User: What surface of the target does this nanobody cover?

Model: The target is a protein transporter, possibly just one domain, and the nanobody lies across several strands and their neighboring loops. All structures and binding effects here are inferred by computation, not observed.

User: Here are the sequences, each numbered sequentially along its chain.

Target: MNTEDNQSQIEFTDPIVTQSIFLENTEPSKKEKEHGGNIKFQINAGNSDPTEQGQFIASTVMLTVSNMDDEEGNLVNESNNDPFLIRVTVQADFRWPSNTNADRQKAFLHINAPALLLSYARTHIAVVTEPTRFKAQHIPFIDFTEHNE

Starting nanobody: QVQLVETGGGLVQTGGSLRLSCKASGRLFILLDMGWFRQAPGKERDFVAKIFSGGPVATYADSVKGRFTISRDNASNMVYLLMNNLKPEDTAVYYCAAVKDSNNNSRSPSDYKYWGQGTQVTVSS

The predicted pose of the binder on its target:
Amino acid sequence: MNTEDNQSQIEFTDPIVTQSIFLENTEPSKKEKEHGGNIKFQINAGNSDPTEQGQFIASTVMLTVSNMDDEEGNLVNESNNDPFLIRVTVQADFRWPSNTNADRQKAFLHINAPALLLSYARTHIAVVTEPTRFKAQHIPFIDFTEHNE
Amino acid sequence: QVQLVETGGGLVQTGGSLRLSCKASGRLFILLDMGWFRQAPGKERDFVAKIFSGGPVATYADSVKGRFTISRDNASNMVYLLMNNLKPEDTAVYYCAAVKDSNNNSRSPSDYKYWGQGTQVTVSS
Repeated sequence: MNTEDNQSQIEFTDPIVTQSIFLENTEPSKKEKEHGGNIKFQINAGNSDPTEQGQFIASTVMLTVSNMDDEEGNLVNESNNDPFLIRVTVQADFRWPSNTNADRQKAFLHINAPALLLSYARTHIAVVTEPTRFKAQHIPFIDFTEHNE
Repeated sequence: QVQLVETGGGLVQTGGSLRLSCKASGRLFILLDMGWFRQAPGKERDFVAKIFSGGPVATYADSVKGRFTISRDNASNMVYLLMNNLKPEDTAVYYCAAVKDSNNNSRSPSDYKYWGQGTQVTVSS
């Protein structure tokens, strides 16, 4: 049994998928099928404004993994030689003690929660791509400390 | 190409409520983060609220938290802003805006690519 002073508890709901899109590009070149290994994914995270729920603060956090977007908001991957297009969004509701300091809350929302959601998105992508001609695809490691800014 | 059209503006007394609607045209609506901005006379466009494309996740300007609610209906390509407990300082032209690939820091007008023509909201004392 732990006292409030010794432990903080972060609870979250089972993550859910709110977007899942997979499209195969037609007619990739035979050797350029390996371009799938060089696909550049965009990773974006967001959260609802934190709110108080009794002794807890809560927020819904979401994360999107996609190669369907470009920096200007166009569907550039239809014109790129990527062998497939994919977009997956995962979200979960999180809560933590109301006495959590602001810096820890910020790190949690911008780093830890997105990293957790990425693990679920990675699994979902592998499952969705497994029955395709490309077999299961696995997203490489992503450093969220670089993307928080 | 995305086109945005706002409706629902009008005159309302302090403490009243109003719901703005934004109809988006185009097949890309489900990929767009949607927002509302407002511009009071002689002022810059200010962020009001945003709802992400990936779910019901939304964020608000501090001045409207608890009073305004943004929502979206992906089946009808609609975005709404429910404004409760209106104050005279909420008087402005309200603009619907859209962008792909945003985050919680995307609060500047320059972060948004598509814009509607605006609808006037006037809150009388």

Each variant changes the template, the best nanobody so far. What about histidine in place of Phe52 and lysine in place of Gly54, in CDR2? Phe52 rests on the target's Gly46 and Met62, and Gly54's backbone hydrogen-bonds to its Thr18.

Model: Predicted affinity falls sharply, and no reliable pose emerges. A more polar ring may suit the methionine poorly, or lysine may crowd the strands.

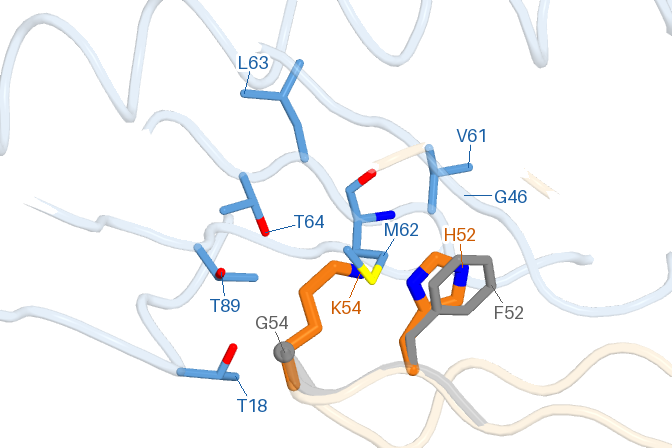
His52 and Lys54 laid onto the template's pose near target Thr18, Gly46 and Met62, with old side chains gray, new ones orange and target residues blue. The close-ups each come from a single predicted structure, whose polar contacts are dashed; some don't hold up in repeat predictions, and the text doesn't count them.

User: And lysine in place of Leu28, with histidine in place of Asp101? Leu28, in CDR1, touches target Leu75; Asp101, in CDR3, grazes target Gln42 and Asn44.

Model: The modelled interface improves, and this becomes the template. Lys28 makes no lasting contact, while His101 lies against both target residues and hydrogen-bonds to Asn44. Removing a negative charge near the target's acidic loop, Asp69 to Glu72, may help, though the changes are not separated.

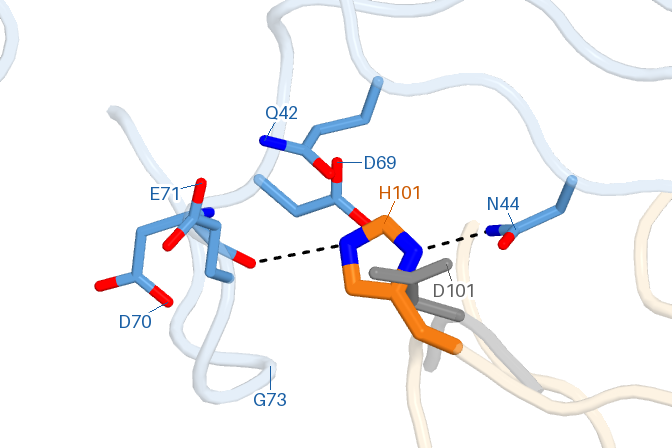
Histidine in place of Asp101, near target Gln42 and Asn44.

User: What about glutamate in place of Leu31 and methionine in place of Lys113? Leu31 leans on target Leu75 and Arg87; Lys113 has no stable contact.

Model: The predicted effect is strongly negative, with no dependable pose. Glutamate could pair with arginine in principle, but this spot may need a nonpolar side chain.

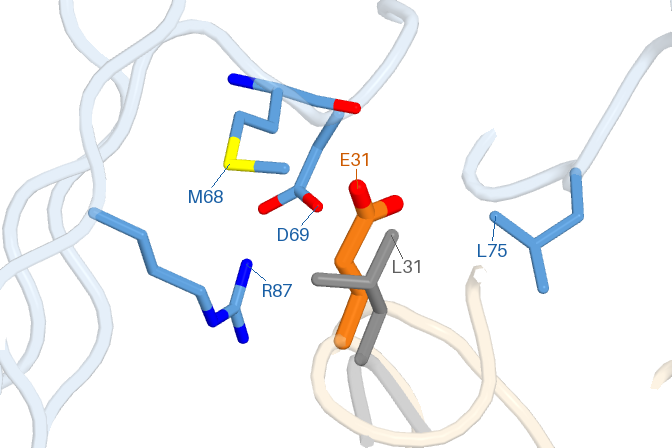
Glutamate in place of Leu31, near target Leu75 and Arg87.

User: Proline in place of His101 and arginine in place of Ser102? His101 holds target Gln42 and Asn44, while Ser102 skims the target's Asn44 and Ala45.

Model: Predicted affinity is lower. Pro101 touches only Asn44, without the hydrogen bond, and Arg102 adds little. The nanobody's Asn103 gains a bond to target Ile43's backbone, but its Asn104 releases target Asn47, suggesting an unhelpful shift in CDR3.

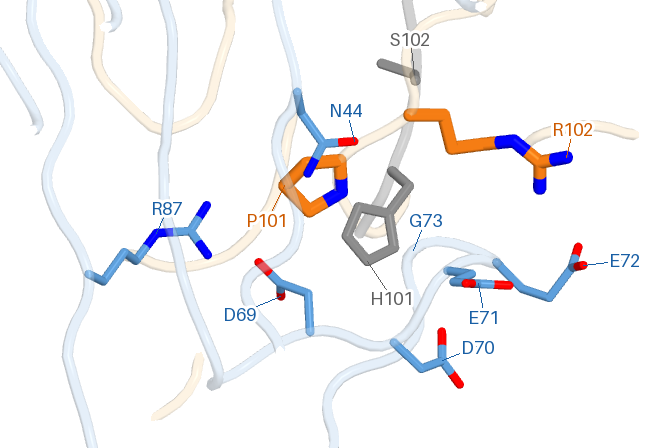
Pro101 and Arg102 near target Asn44 and Asp69.

User: Suppose we put isoleucine in place of Lys28, which has no firm contact, and tyrosine in place of His101, bonded to target Asn44?

Model: The modelled interface deteriorates badly, leaving no trustworthy pose. The larger ring may not fit where histidine does, although isoleucine could contribute.

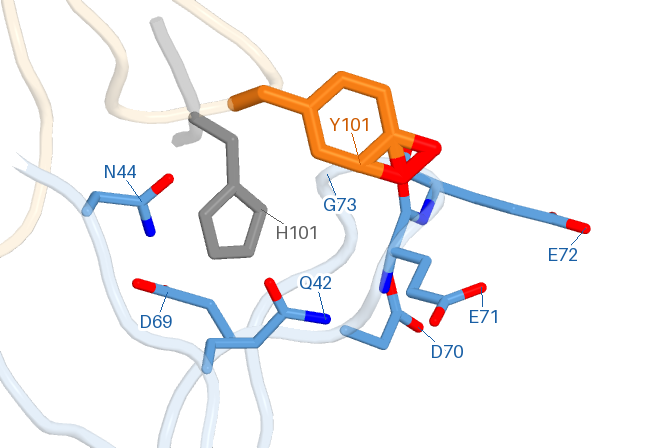
Tyrosine in place of His101, near target Gln42 and Asn44.

User: How about arginine in place of Lys100 and valine in place of Asn103? They touch target Asp69 and, faintly, target Ala45, respectively.

Model: Predicted affinity decreases greatly. Arg100 forms a salt bridge with target Asp69, bonds to Gly73's backbone and reaches Leu75, while Val103 brushes target Asn44. The nanobody's Asn104 again loses target Asn47, now bonded by its neighbor Asn105. That rearrangement might outweigh the salt bridge.

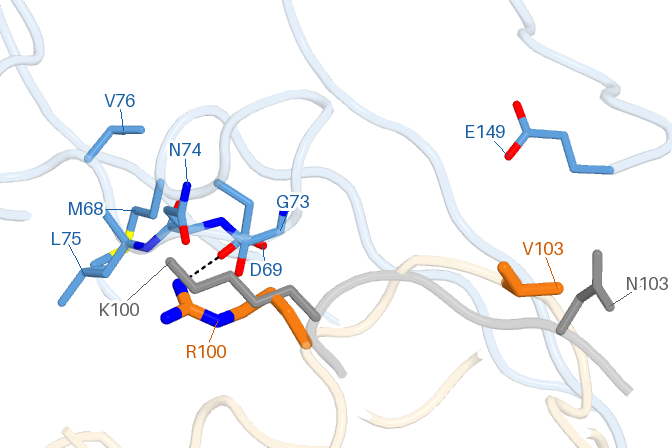
Arg100 and Val103, with target Asp69, Gly73 and Leu75.

User: Tyrosine in place of both Ile30 and Gly54? Their backbones hydrogen-bond to target Gln19 and Thr18, respectively.

Model: Predicted affinity is far lower, and the pose is uncertain. Two bulky rings may prevent the close approach those bonds require.

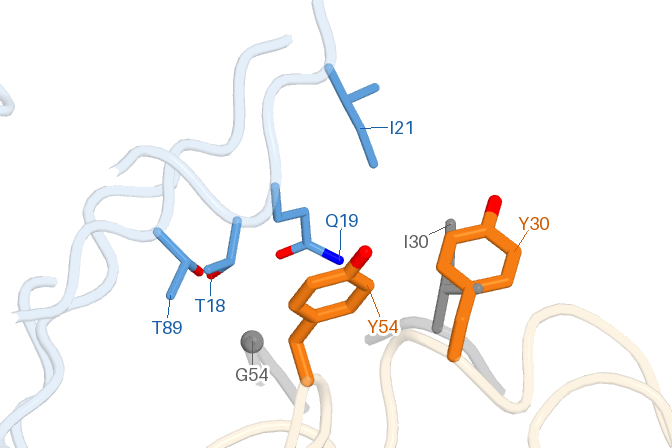
Tyr30 and Tyr54 near target Thr18, Gln19 and Ile21.

User: What of leucine in place of Val57 and aspartate in place of Asn103? Val57 nestles among target Asn47, Ser48, Thr60 and Met62; Asn103 hardly reaches target Ala45.

Model: The predicted effect is heavily negative, without a credible pose. Leucine may overfill valine's niche, or the added charge may be unwelcome on this acidic target.

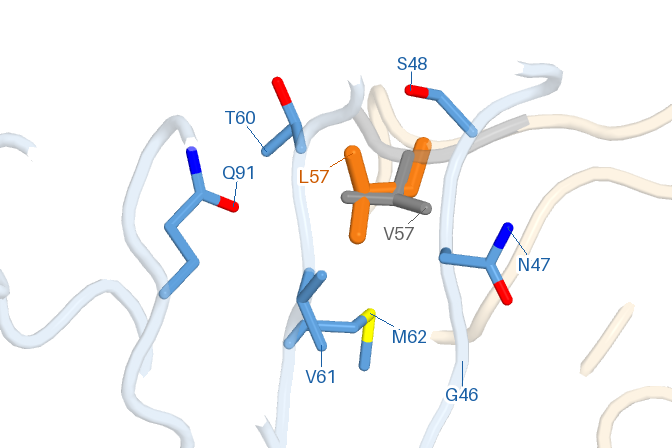
Leucine in place of Val57, near target Asn47, Thr60 and Met62.

User: And glutamine in place of Val57, in that same niche, with asparagine in place of Ala58, which skims target Asn47 to Asp49?

Model: Predicted affinity falls a long way. Gln57 keeps the target's Thr60 and Met62 and bonds to Gln91, but leaves Asn47 and Ser48. Asn58 makes little contact, and the nanobody's Thr59 loses its bond to target Asp49. A compact residue probably fills the niche better.

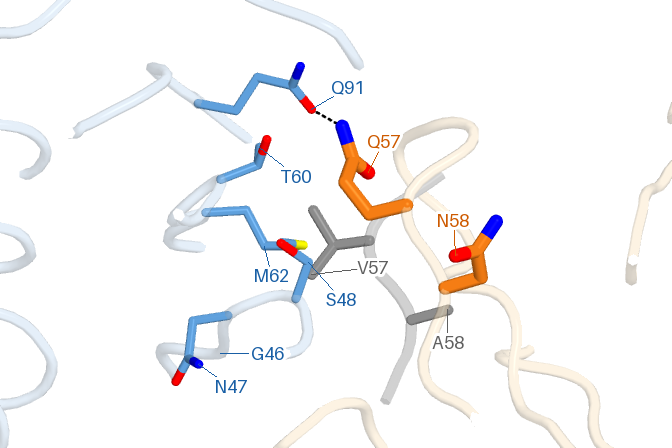
Gln57 and Asn58 near target Ser48, Met62 and Gln91.

User: Consider lysine in place of Thr59, which hydrogen-bonds to target Asp49, and glutamine in place of Lys113, which has no regular partner.

Model: The modelled interface deteriorates greatly. Yet Lys59 bonds to target Asn47's backbone, and both it and the nanobody's Lys65 form salt bridges with Asp49, while its Arg107 loses one. Gln113 stays unengaged. These contacts do not readily explain the loss.

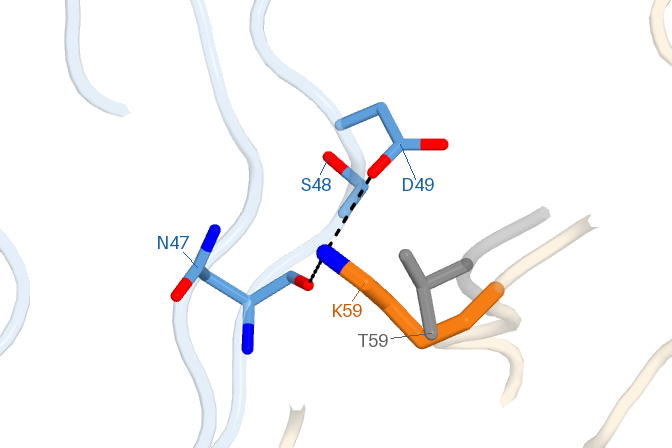
Lysine in place of Thr59, near target Asn47 and Asp49.

User: Serine in place of Phe52, with tyrosine in place of His101? The old rings cover target Gly46 and Met62, and target Gln42 and Asn44, respectively.

Model: Predicted affinity decreases steeply, and no convincing pose remains. Serine would leave the methionine largely uncovered, but Tyr101 has now accompanied two large losses, so either could be responsible.

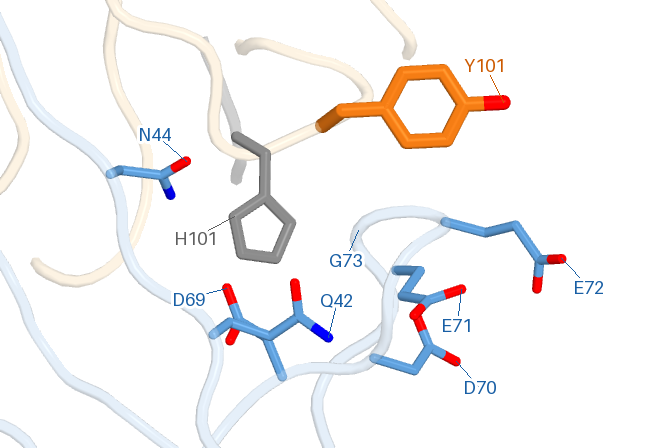
Tyr101 laid onto the template's pose, near target Gln42 and Asn44.

User: What about tyrosine in place of Phe52, over target Gly46 and Met62, and serine in place of Gly55, which grazes target Thr18 and Gln91?

Model: Predicted affinity is essentially unchanged, so the template stays. Tyr52 keeps both contacts, suggesting that a six-membered aromatic ring suits this patch. Ser55 touches target Met62 and bonds to Gln91, while the nanobody's Thr59 loses its bond to target Asp49.

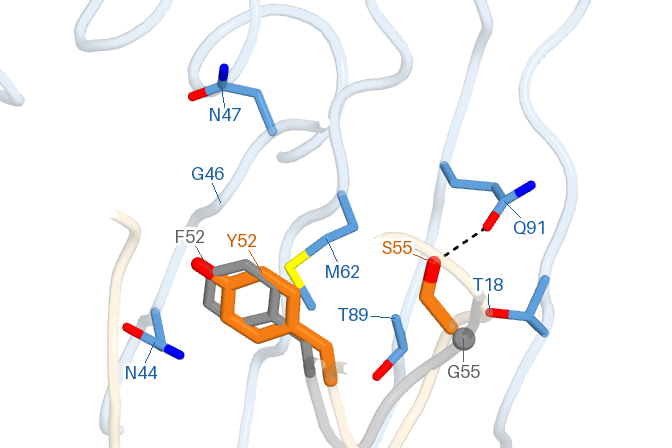
Tyr52 and Ser55 near target Gly46, Met62 and Gln91.

User: Histidine in place of Lys28, which lacks a settled contact, and glycine in place of Ala58, lightly touching target Asn47 to Asp49?

Model: The predicted effect is very negative. His28 reaches target Leu75 and Gly58 keeps the light contacts. The nanobody's Thr59 loses its bond to target Asp49, but the previous variant tolerates that. Glycine may loosen CDR2; the contacts leave the cause unclear.

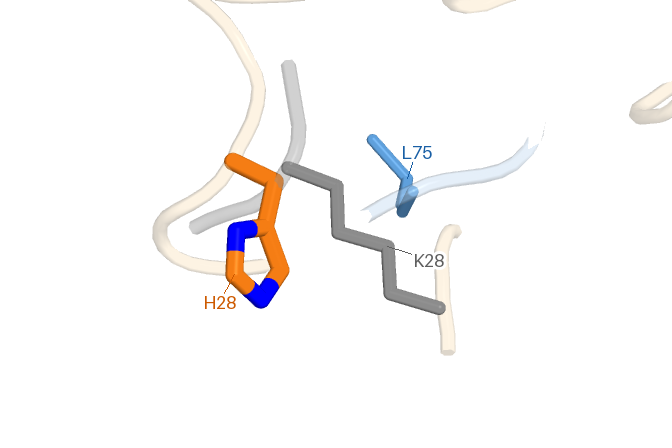
Histidine in place of Lys28, near target Leu75.

User: And phenylalanine in place of Pro56, which brushes target Gln91, with aspartate in place of Thr59, bonded to target Asp49?

Model: Predicted affinity is much lower, with no well-defined pose. Facing aspartates would probably repel, and removing proline may alter the CDR2 turn.

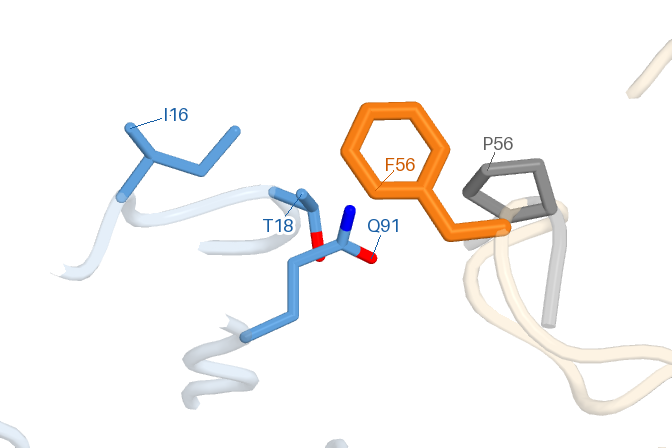
Phe56 laid onto the template's pose, near target Thr18 and Gln91.

User: Glycine in place of Ile30, whose backbone bonds to target Gln19, and arginine in place of Pro56, just touching target Gln91?

Model: Predicted affinity falls. Gly30 keeps the bond and Arg56 still only grazes Gln91. The backbones of the nanobody's Leu31 and Ala58 even gain bonds to target Arg87 and Asp49, respectively. Extra loop flexibility could be the cost.

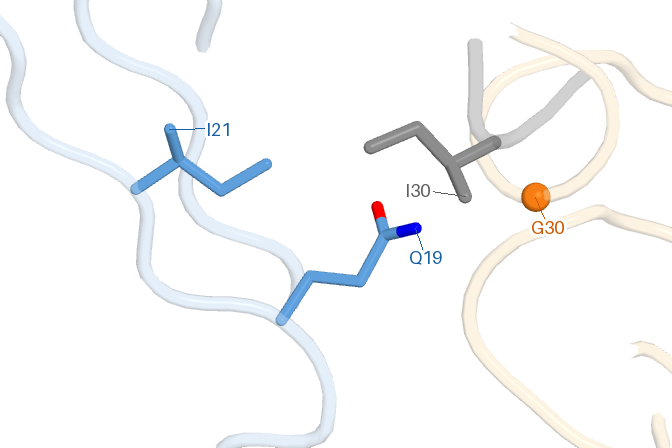
Glycine in place of Ile30, near target Gln19 and Ile21.

User: How about threonine in place of Lys100, which lies against target Asp69, and tryptophan in place of Tyr114, which has no consistent contact?

Model: Predicted affinity rises, and both changes enter the template. Thr100 touches the target's Asp69 and Leu75 and bonds to Gly73's backbone, while Trp114 also meets Leu75. Covering that leucine plausibly helps, even though the nanobody's Arg107 loses its salt bridge with target Asp49.

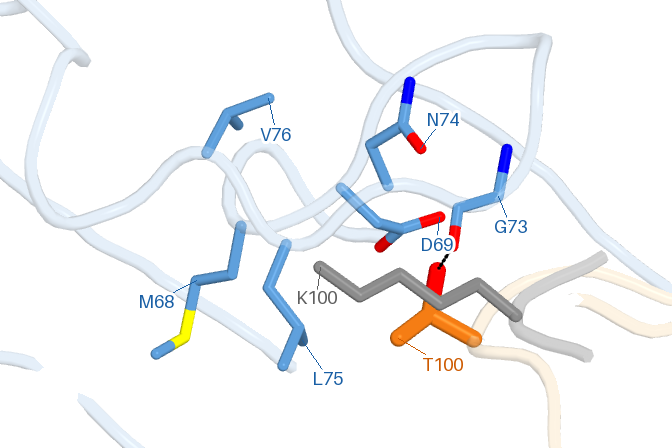
Threonine in place of Lys100, near target Asp69, Gly73 and Leu75.

User: And proline in place of Gly54, whose backbone bonds to target Thr18?

Model: Predicted affinity increases, and proline joins the template. Pro54 gives up that bond but sits against the target's Thr18, Gln19 and Thr89. The nanobody's Ile30 gains target Ile21 and its His101 bonds to target Asp69, while its Ser53 loses a bond to target Arg87. The small ring probably fills space and stiffens the turn, where lysine and tyrosine may be too large.

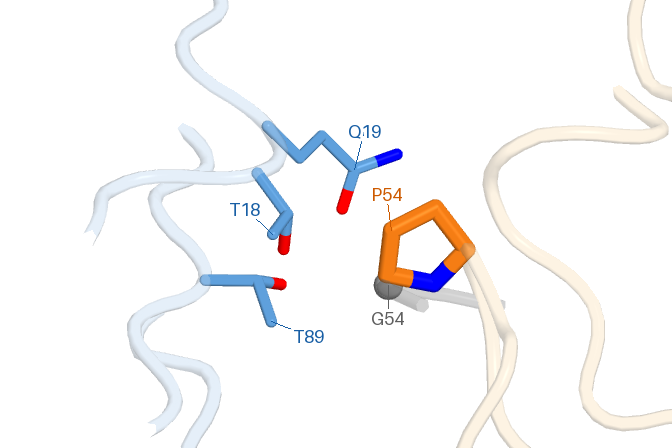
Proline in place of Gly54, near target Thr18, Gln19 and Thr89.

User: Which design is best overall?

Model: That last variant, carrying Lys28, Pro54, Thr100, His101 and Trp114. Its predicted affinity is far higher than the starting nanobody's, and its interface is modelled with confidence.

Final nanobody: QVQLVETGGGLVQTGGSLRLSCKASGRKFILLDMGWFRQAPGKERDFVAKIFSPGPVATYADSVKGRFTISRDNASNMVYLLMNNLKPEDTAVYYCAAVTHSNNNSRSPSDYKWWGQGTQVTVSS

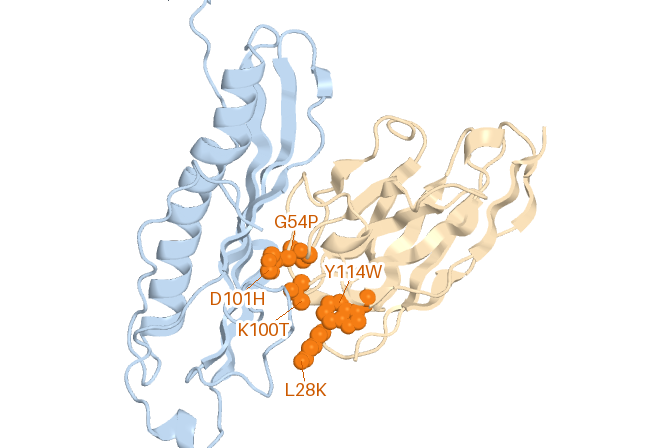
The final complex, with the target pale blue, the nanobody pale orange and changed side chains as orange spheres.

User: So what does this target want from a binder?

Model: On the strands, the predictions favor close, mostly nonpolar packing from the nanobody: phenylalanine or tyrosine at 52 and compact valine at 57 around target Met62, proline at 54 against target Thr18 and Thr89, and isoleucine at 30 beside target Ile21.

Along the acidic loop, they favor threonine at 100 and histidine at 101. In the final model, Lys113 also bonds to target Glu72 and Asn74, while Lys28, Leu31, Thr100 and Trp114 surround target Leu75. Elsewhere, the nanobody's Thr59 and Tyr60 hold target Asp49, and its Asn104 holds target Asn47.

Only Pro54 is tested alone, so the warnings are tentative. The predictions disfavor large side chains at 54 and 57, small or polar replacements lacking the six-membered ring at 52, tyrosine at 101, and acidic residues at 31, 59 and 103. Adding salt bridges does not by itself raise predicted affinity; a snug fit appears to matter more.